# A nanobody against a phage tail assembly chaperone

A tyrosine on one helix of the target, a Caudoviricetes tail assembly chaperone, offers a binder both an aromatic face and a hydroxyl. Around it lie leucines, lysines and neighbouring helices. Our binder is a nanobody, numbered sequentially rather than by an antibody scheme.

Target: MLDLAKIAVDPKLSQEGVWAEFWGGRFLLARRGPAYQARLGELYLEKKDLIKSDTKEGTEALMEIYQRSFADTVLLNWEGVSDEGVEIEFSPEAAFKVLSDPRLAELTTFLEQFSLNHSNYREAAEAEVADNVKSTAVS

Starting nanobody: EVKLVESGGGLVQPGGSLRLSCAASGSTYILDLMGWYRQTPGKQRDLVADILIIGNTLYGDSVKGRFTISRDNTKNTVYLQMNSLKPEDTAVYYCYGHRGFLPGYWGQGTQVTVSS

The predicted pose of the binder on its target:
């Protein structure tokens, strides 16, 4: 029997985010949804003349609106992120730099897929994630 | 793995119409952007039209008013209605699709030829 309460996303988790772990770093991810799409639409309209051009700059602008929308609305914070041993404090600009680096495609794919998976934004899923993080730390 | 499968290309006389379709297969998610580019010999690919999941559209200047893009998000499919076709519309038409900031997907292309 389907219990709708068990499959429903939690609005608080969707908006405030859920911590995801990748290679020992932690990323606070809102659920990718209406806010992301609205911001994407705003950026698309802002860049429309450049995007419709048949130039390299137009193609790059198209990629950047996705990266910027995600940095603005989905990736809310991180902890335990460094580059060559130097810790990087979270900021929207640092987030954009990471999201736009093609060498980091495995990380950015993980972040996007996590934010689209409704099972990560259910009340039971938050409890399960917390247990998994604790188990990993105990090692 | 997402694959884009185009259909609907062919040969048509000037003033005629064609309707292109492109379905995204192998995807468990709806693409944020779908659209069409075209390429004539010796030129770069030009944007023909694209459409966001939320319905915003963009058209190339040379096709505005003659072409209409639409999408069916339940089928992850984009359509291009091409009316009042001119010889200048002759090109290989590529379906393009995008989800987030990951590299986009390209179809293999379909030939559209507008000739007497």

Every structure and outcome here is computed, with no experimental check. Each variant makes one substitution in the template, the best design so far, and replaces it only by outperforming it.

## The three CDRs

The binder's His98, in CDR3, rests against target Met63 and Tyr66. Which way does H98V move predicted binding?

Prediction: Downward. The variant has no reliable placement on the target. Valine may be too short to span both residues.

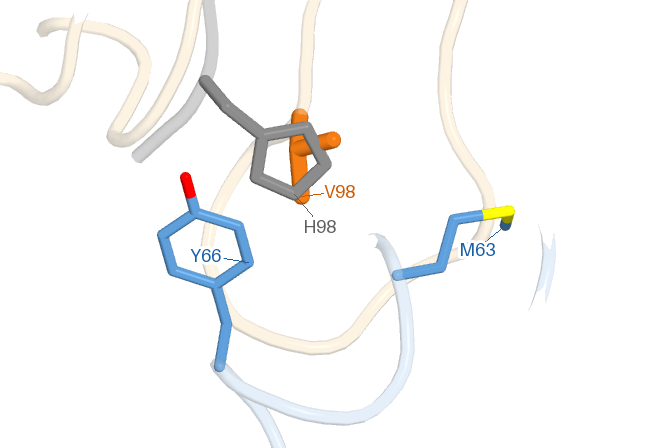
H98V beside target Met63 and Tyr66, with the old side chain gray, the new one orange and target residues blue. Each close-up shows one of several predicted models, with close polar atoms joined by dashes; the text goes by what most predictions agree on, which may be fewer bonds.

In CDR2, Leu58 touches target Tyr44, Lys48, Ile51 and Lys52. True or false: L58A costs some predicted binding.

Prediction: True, binding is lost, and the docking becomes uncertain. A lone methyl probably offers too little contact, with no polar group to compensate.

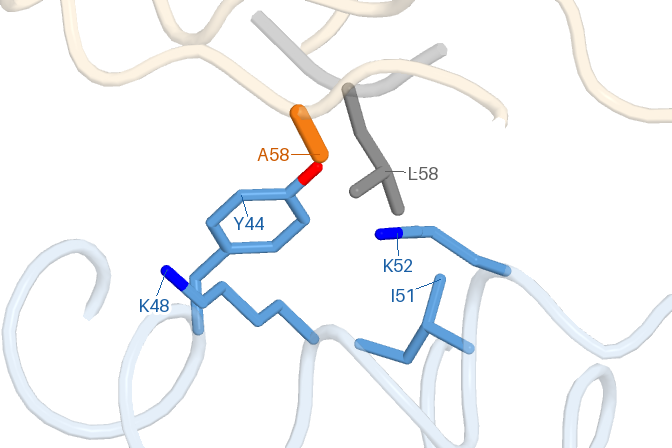
L58A with target Tyr44, Lys48, Ile51 and Lys52.

Asp32 in CDR1 forms a salt bridge with target Arg32, hydrogen-bonds to Gln37 and touches Tyr66, though it lies near the like-charged Glu112. Would D32Q be expected to beat the template?

Prediction: Probably not; it falls short, with no dependable pose. Losing the salt bridge plausibly outweighs any relief from repulsion.

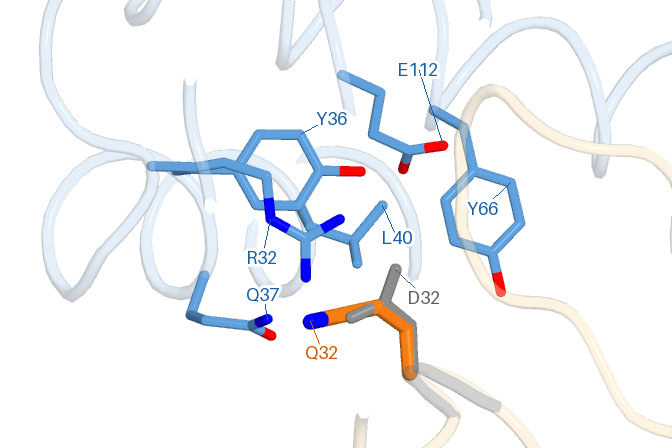
D32Q laid onto the earlier design's pose, with target Arg32, Gln37, Tyr66 and Glu112.

Asn56 in CDR2 leans on target Tyr44. True or false: N56L strengthens modelled binding.

Prediction: True, binding improves, and N56L enters the template. Leucine meets target Gly41 and Leu45, while the binder's Tyr29 gains contact with target Leu116. Glycine leaves the helix surface open, which likely suits a nonpolar side chain.

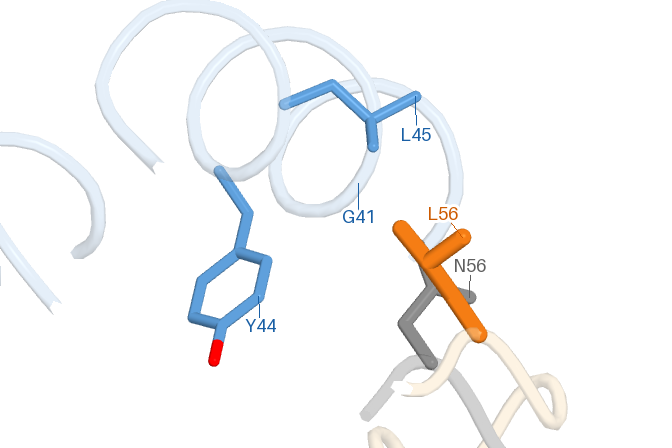
N56L with target Gly41, Tyr44 and Leu45.

## CDR3 and the surface around target Tyr66

In this template, the binder's His98 both touches and hydrogen-bonds to target Tyr66. Is H98V neutral for predicted binding here?

Prediction: No, it is strongly detrimental. Again no trustworthy complex emerges, perhaps because valine supplies neither histidine's reach nor its polarity.

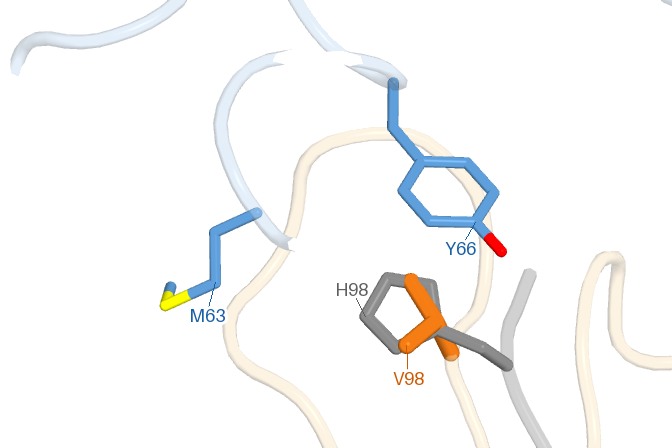
H98V with target Met63 and Tyr66.

The binder's Phe101 sits among target Tyr66, Gln67, Phe70, Leu99 and Thr108. Does F101L favour or disfavour computed binding?

Prediction: It favours binding and is carried forward. Leucine keeps the first three contacts, gives up the other two and reaches target Glu112, adding a backbone hydrogen bond there. A smaller hydrophobic group may let the loop settle more comfortably.

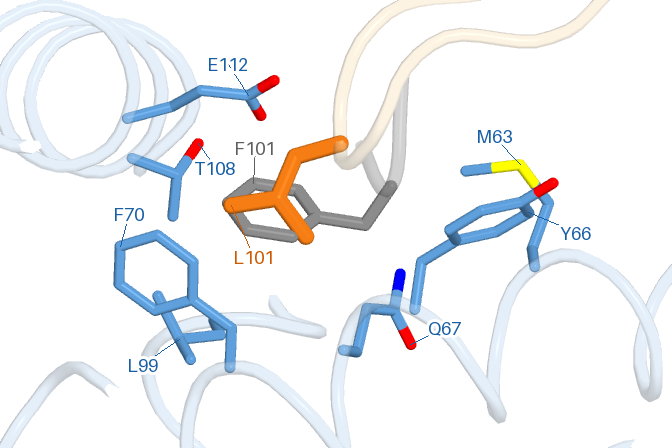
F101L with target Tyr66, Gln67, Phe70, Leu99, Thr108 and Glu112.

The binder's Leu101 now bridges target Tyr66, Gln67, Phe70 and Glu112. In which direction does L101Y shift predicted binding?

Prediction: Sharply downward, leaving the binder's position unresolved. A ring with an added hydroxyl may be too bulky for this pocket.

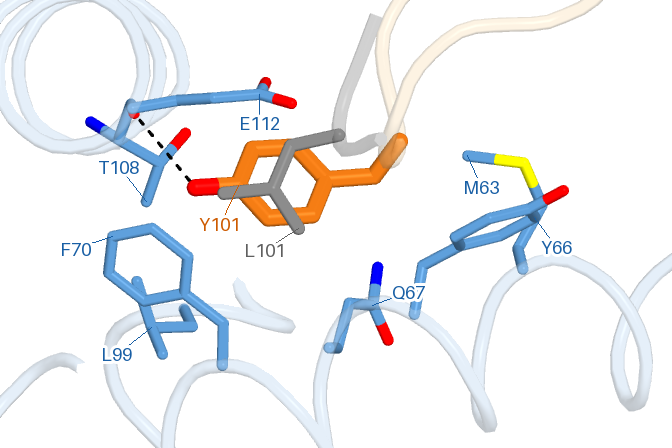
L101Y with target Tyr66, Gln67, Phe70 and Glu112.

Take the same leucine, with the same four partners. True or false: L101T sacrifices modelled binding.

Prediction: True, and heavily; no convincing pose is found. Short, polar threonine probably leaves the target's aromatic rings poorly covered.

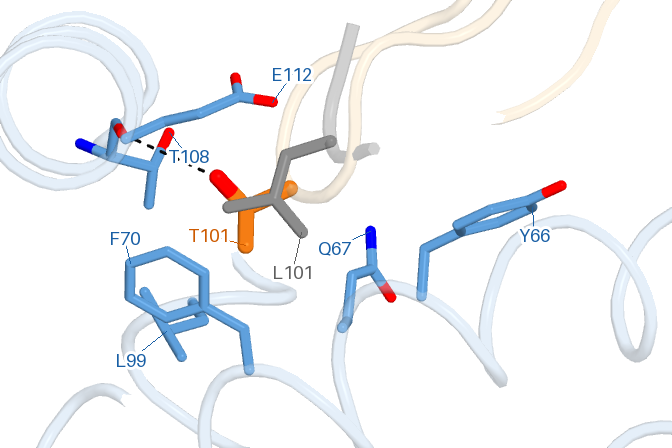
L101T with target Tyr66, Gln67, Phe70 and Glu112.

## Around the target's two tyrosines

The binder's Leu58 now touches target Tyr44, Lys48 and Lys52, and its backbone hydrogen-bonds to Tyr44. If built, would L58K be expected to outbind the template?

Prediction: Probably not; it falls far short and cannot be placed with confidence. Positive charge beside two target lysines is the likely trouble.

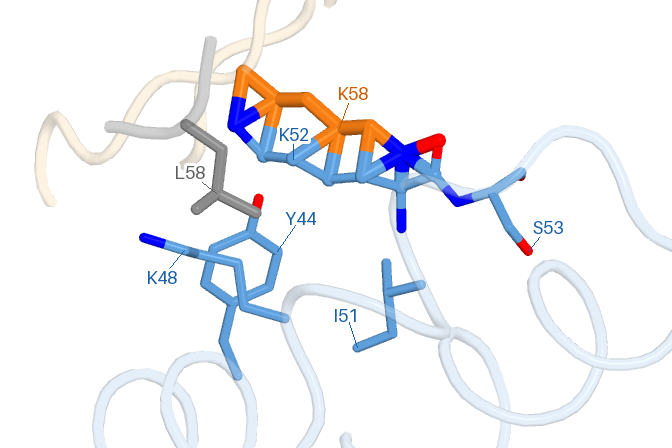
L58K with target Tyr44, Lys48 and Lys52.

Leu33 in CDR1 currently contacts target Tyr44. True or false: L33I tightens predicted binding.

Prediction: False; binding weakens. Isoleucine touches both target Tyr44 and Tyr66, but the binder's Leu58 loses its backbone hydrogen bond, and its Leu101 trades contact with target Glu112 for Thr108. Branching nearer the backbone may nudge the other loops out of place.

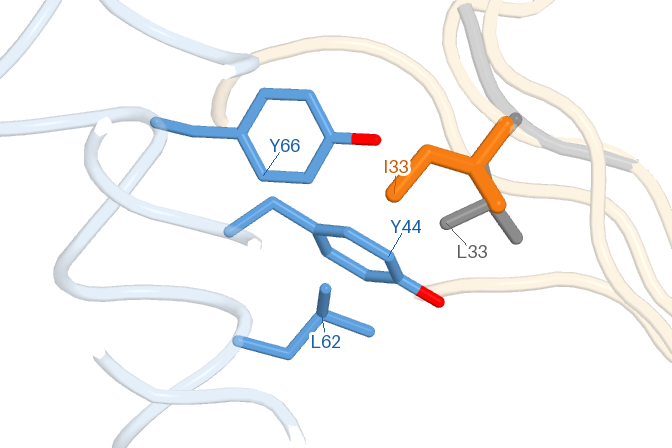
L33I with target Tyr44, Leu62 and Tyr66.

The binder's His98 lies against target Met63 and Tyr66, hydrogen-bonding to the latter. Is H98F a neutral change in the prediction?

Prediction: No, it is very damaging. Phenylalanine touches both residues but cannot make the hydrogen bond, and the binder's Leu33 and Asp50 lose packing against target Tyr44. Together with the valine results, this suggests the position needs a compact, polar ring.

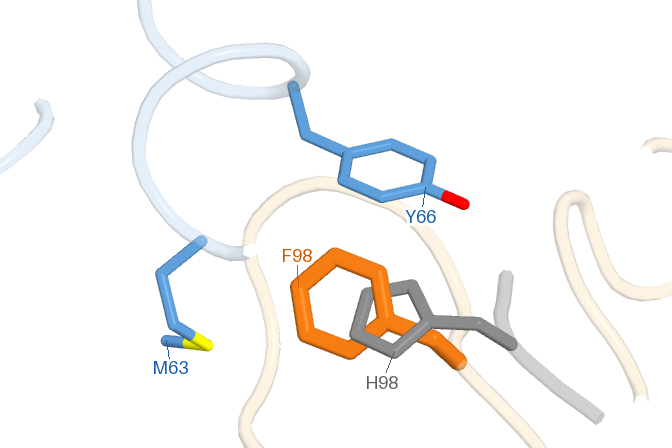
H98F with target Met63 and Tyr66.

Return to the binder's Leu58, beside target Tyr44, Lys48 and Lys52. Does L58N help or hinder modelled binding?

Prediction: It helps, and joins the template. Asparagine retains the backbone hydrogen bond to target Tyr44, touches Lys48 and hydrogen-bonds to that lysine's backbone. The binder's Thr57 also gains a backbone hydrogen bond to target Lys48. An uncharged amide apparently exploits a polar opportunity that leucine, alanine and lysine miss.

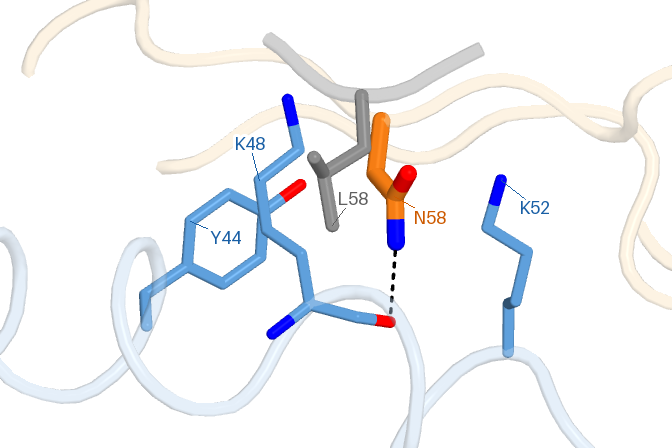
L58N with target Tyr44, Lys48 and Lys52.

## The hydrophobic patches and their rim

With Asn58 in place, the binder's Leu101 still contacts target Tyr66, Gln67, Phe70 and Glu112. Which way does L101Y take predicted binding now?

Prediction: Steeply downward. Tyrosine reaches target Leu99 and Thr108, hydrogen-bonding to the Thr108 backbone, but loses both interactions with Glu112. The binder's Thr57 also loses its bond to target Lys48. The larger ring seems to gain local contacts by shifting the wider interface.

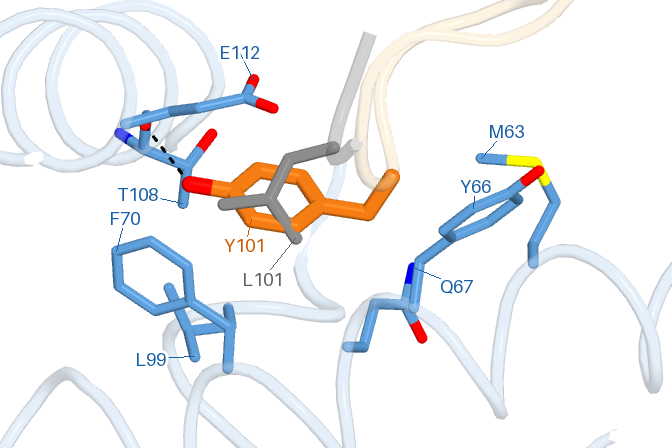
L101Y with target Tyr66, Phe70, Leu99, Thr108 and Glu112.

Leu52 in CDR2 nestles against target Leu40 and Tyr44. True or false: L52F gives up some computed binding.

Prediction: True, a great deal, and no credible arrangement remains. The space against this helix may be too tight for a phenyl ring.

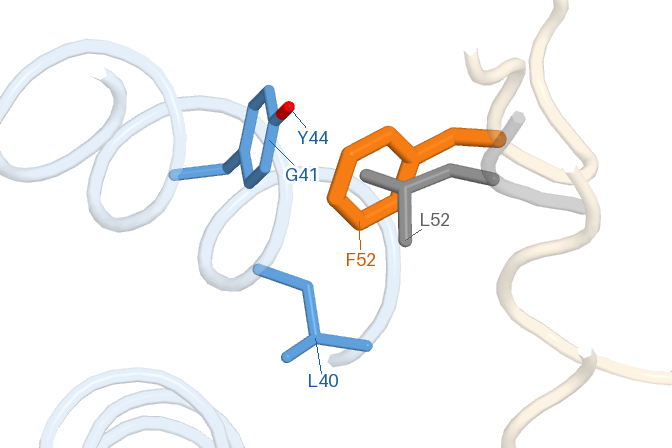
L52F with target Leu40, Gly41 and Tyr44.

Stay with that leucine on target Leu40 and Tyr44. Would an L52N variant be expected to surpass the template?

Prediction: Probably not; it trails badly, and its pose is doubtful. Asparagine is close to leucine in shape, so the likely cost is putting a polar amide on a greasy patch.

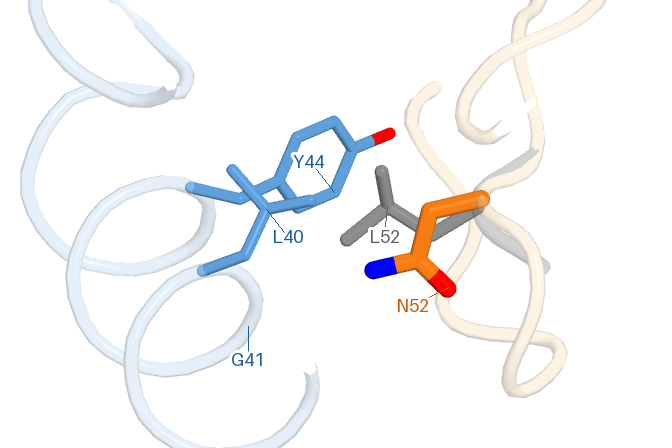
L52N laid onto the earlier design's pose, with target Leu40, Gly41 and Tyr44.

Arg99 in CDR3 only grazes target Glu112 and Leu116. True or false: R99L strengthens predicted binding.

Prediction: True, binding improves, and the substitution is kept. Leucine settles against target Leu116, although the binder's Asp32 loses touch with target Tyr66. A hydrophobic contact probably serves better than a charge that forms no salt bridge.

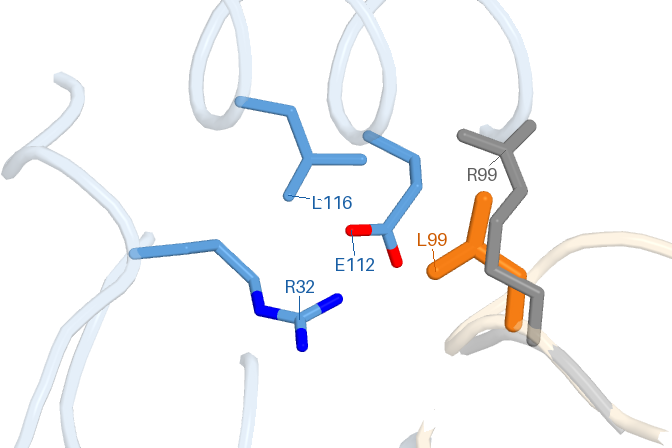
R99L with target Arg32, Glu112 and Leu116.

## The whole interface

The best design carries N56L, F101L, L58N and R99L. It is predicted to bind far better than the starting nanobody, and its interface is modelled with confidence.

Final nanobody: EVKLVESGGGLVQPGGSLRLSCAASGSTYILDLMGWYRQTPGKQRDLVADILIIGLTNYGDSVKGRFTISRDNTKNTVYLQMNSLKPEDTAVYYCYGHLGLLPGYWGQGTQVTVSS

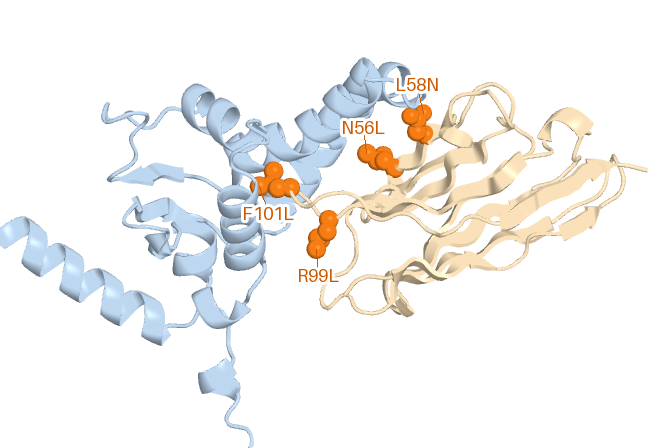
The final complex, with the target pale blue, the binder pale orange and side chains that differ from the start as orange spheres.

So what does this target want? The predictions favour leucine on its nonpolar patches: binder position 52 against target Leu40 and Tyr44, 56 over Gly41 and Leu45, 99 against Leu116, and 101 beside Tyr66 and Phe70. Leucine is also preferred to isoleucine at binder position 33.

Between these patches, they favour specific polar partners: the binder's Asp32 for target Arg32 and Gln37, its Asn58 for the target's Lys48 backbone, and its His98 beside target Met63 and Tyr66. The binder's Asp50 hydrogen-bonds to target Tyr44 and its Asp61 pairs with target Lys52, though neither is tested by substitution.

The predictions argue against aromatic bulk or small polar groups at binder positions 52 and 101, alanine or positive charge at 58, a neutral amide at 32, and purely hydrophobic replacements at 98.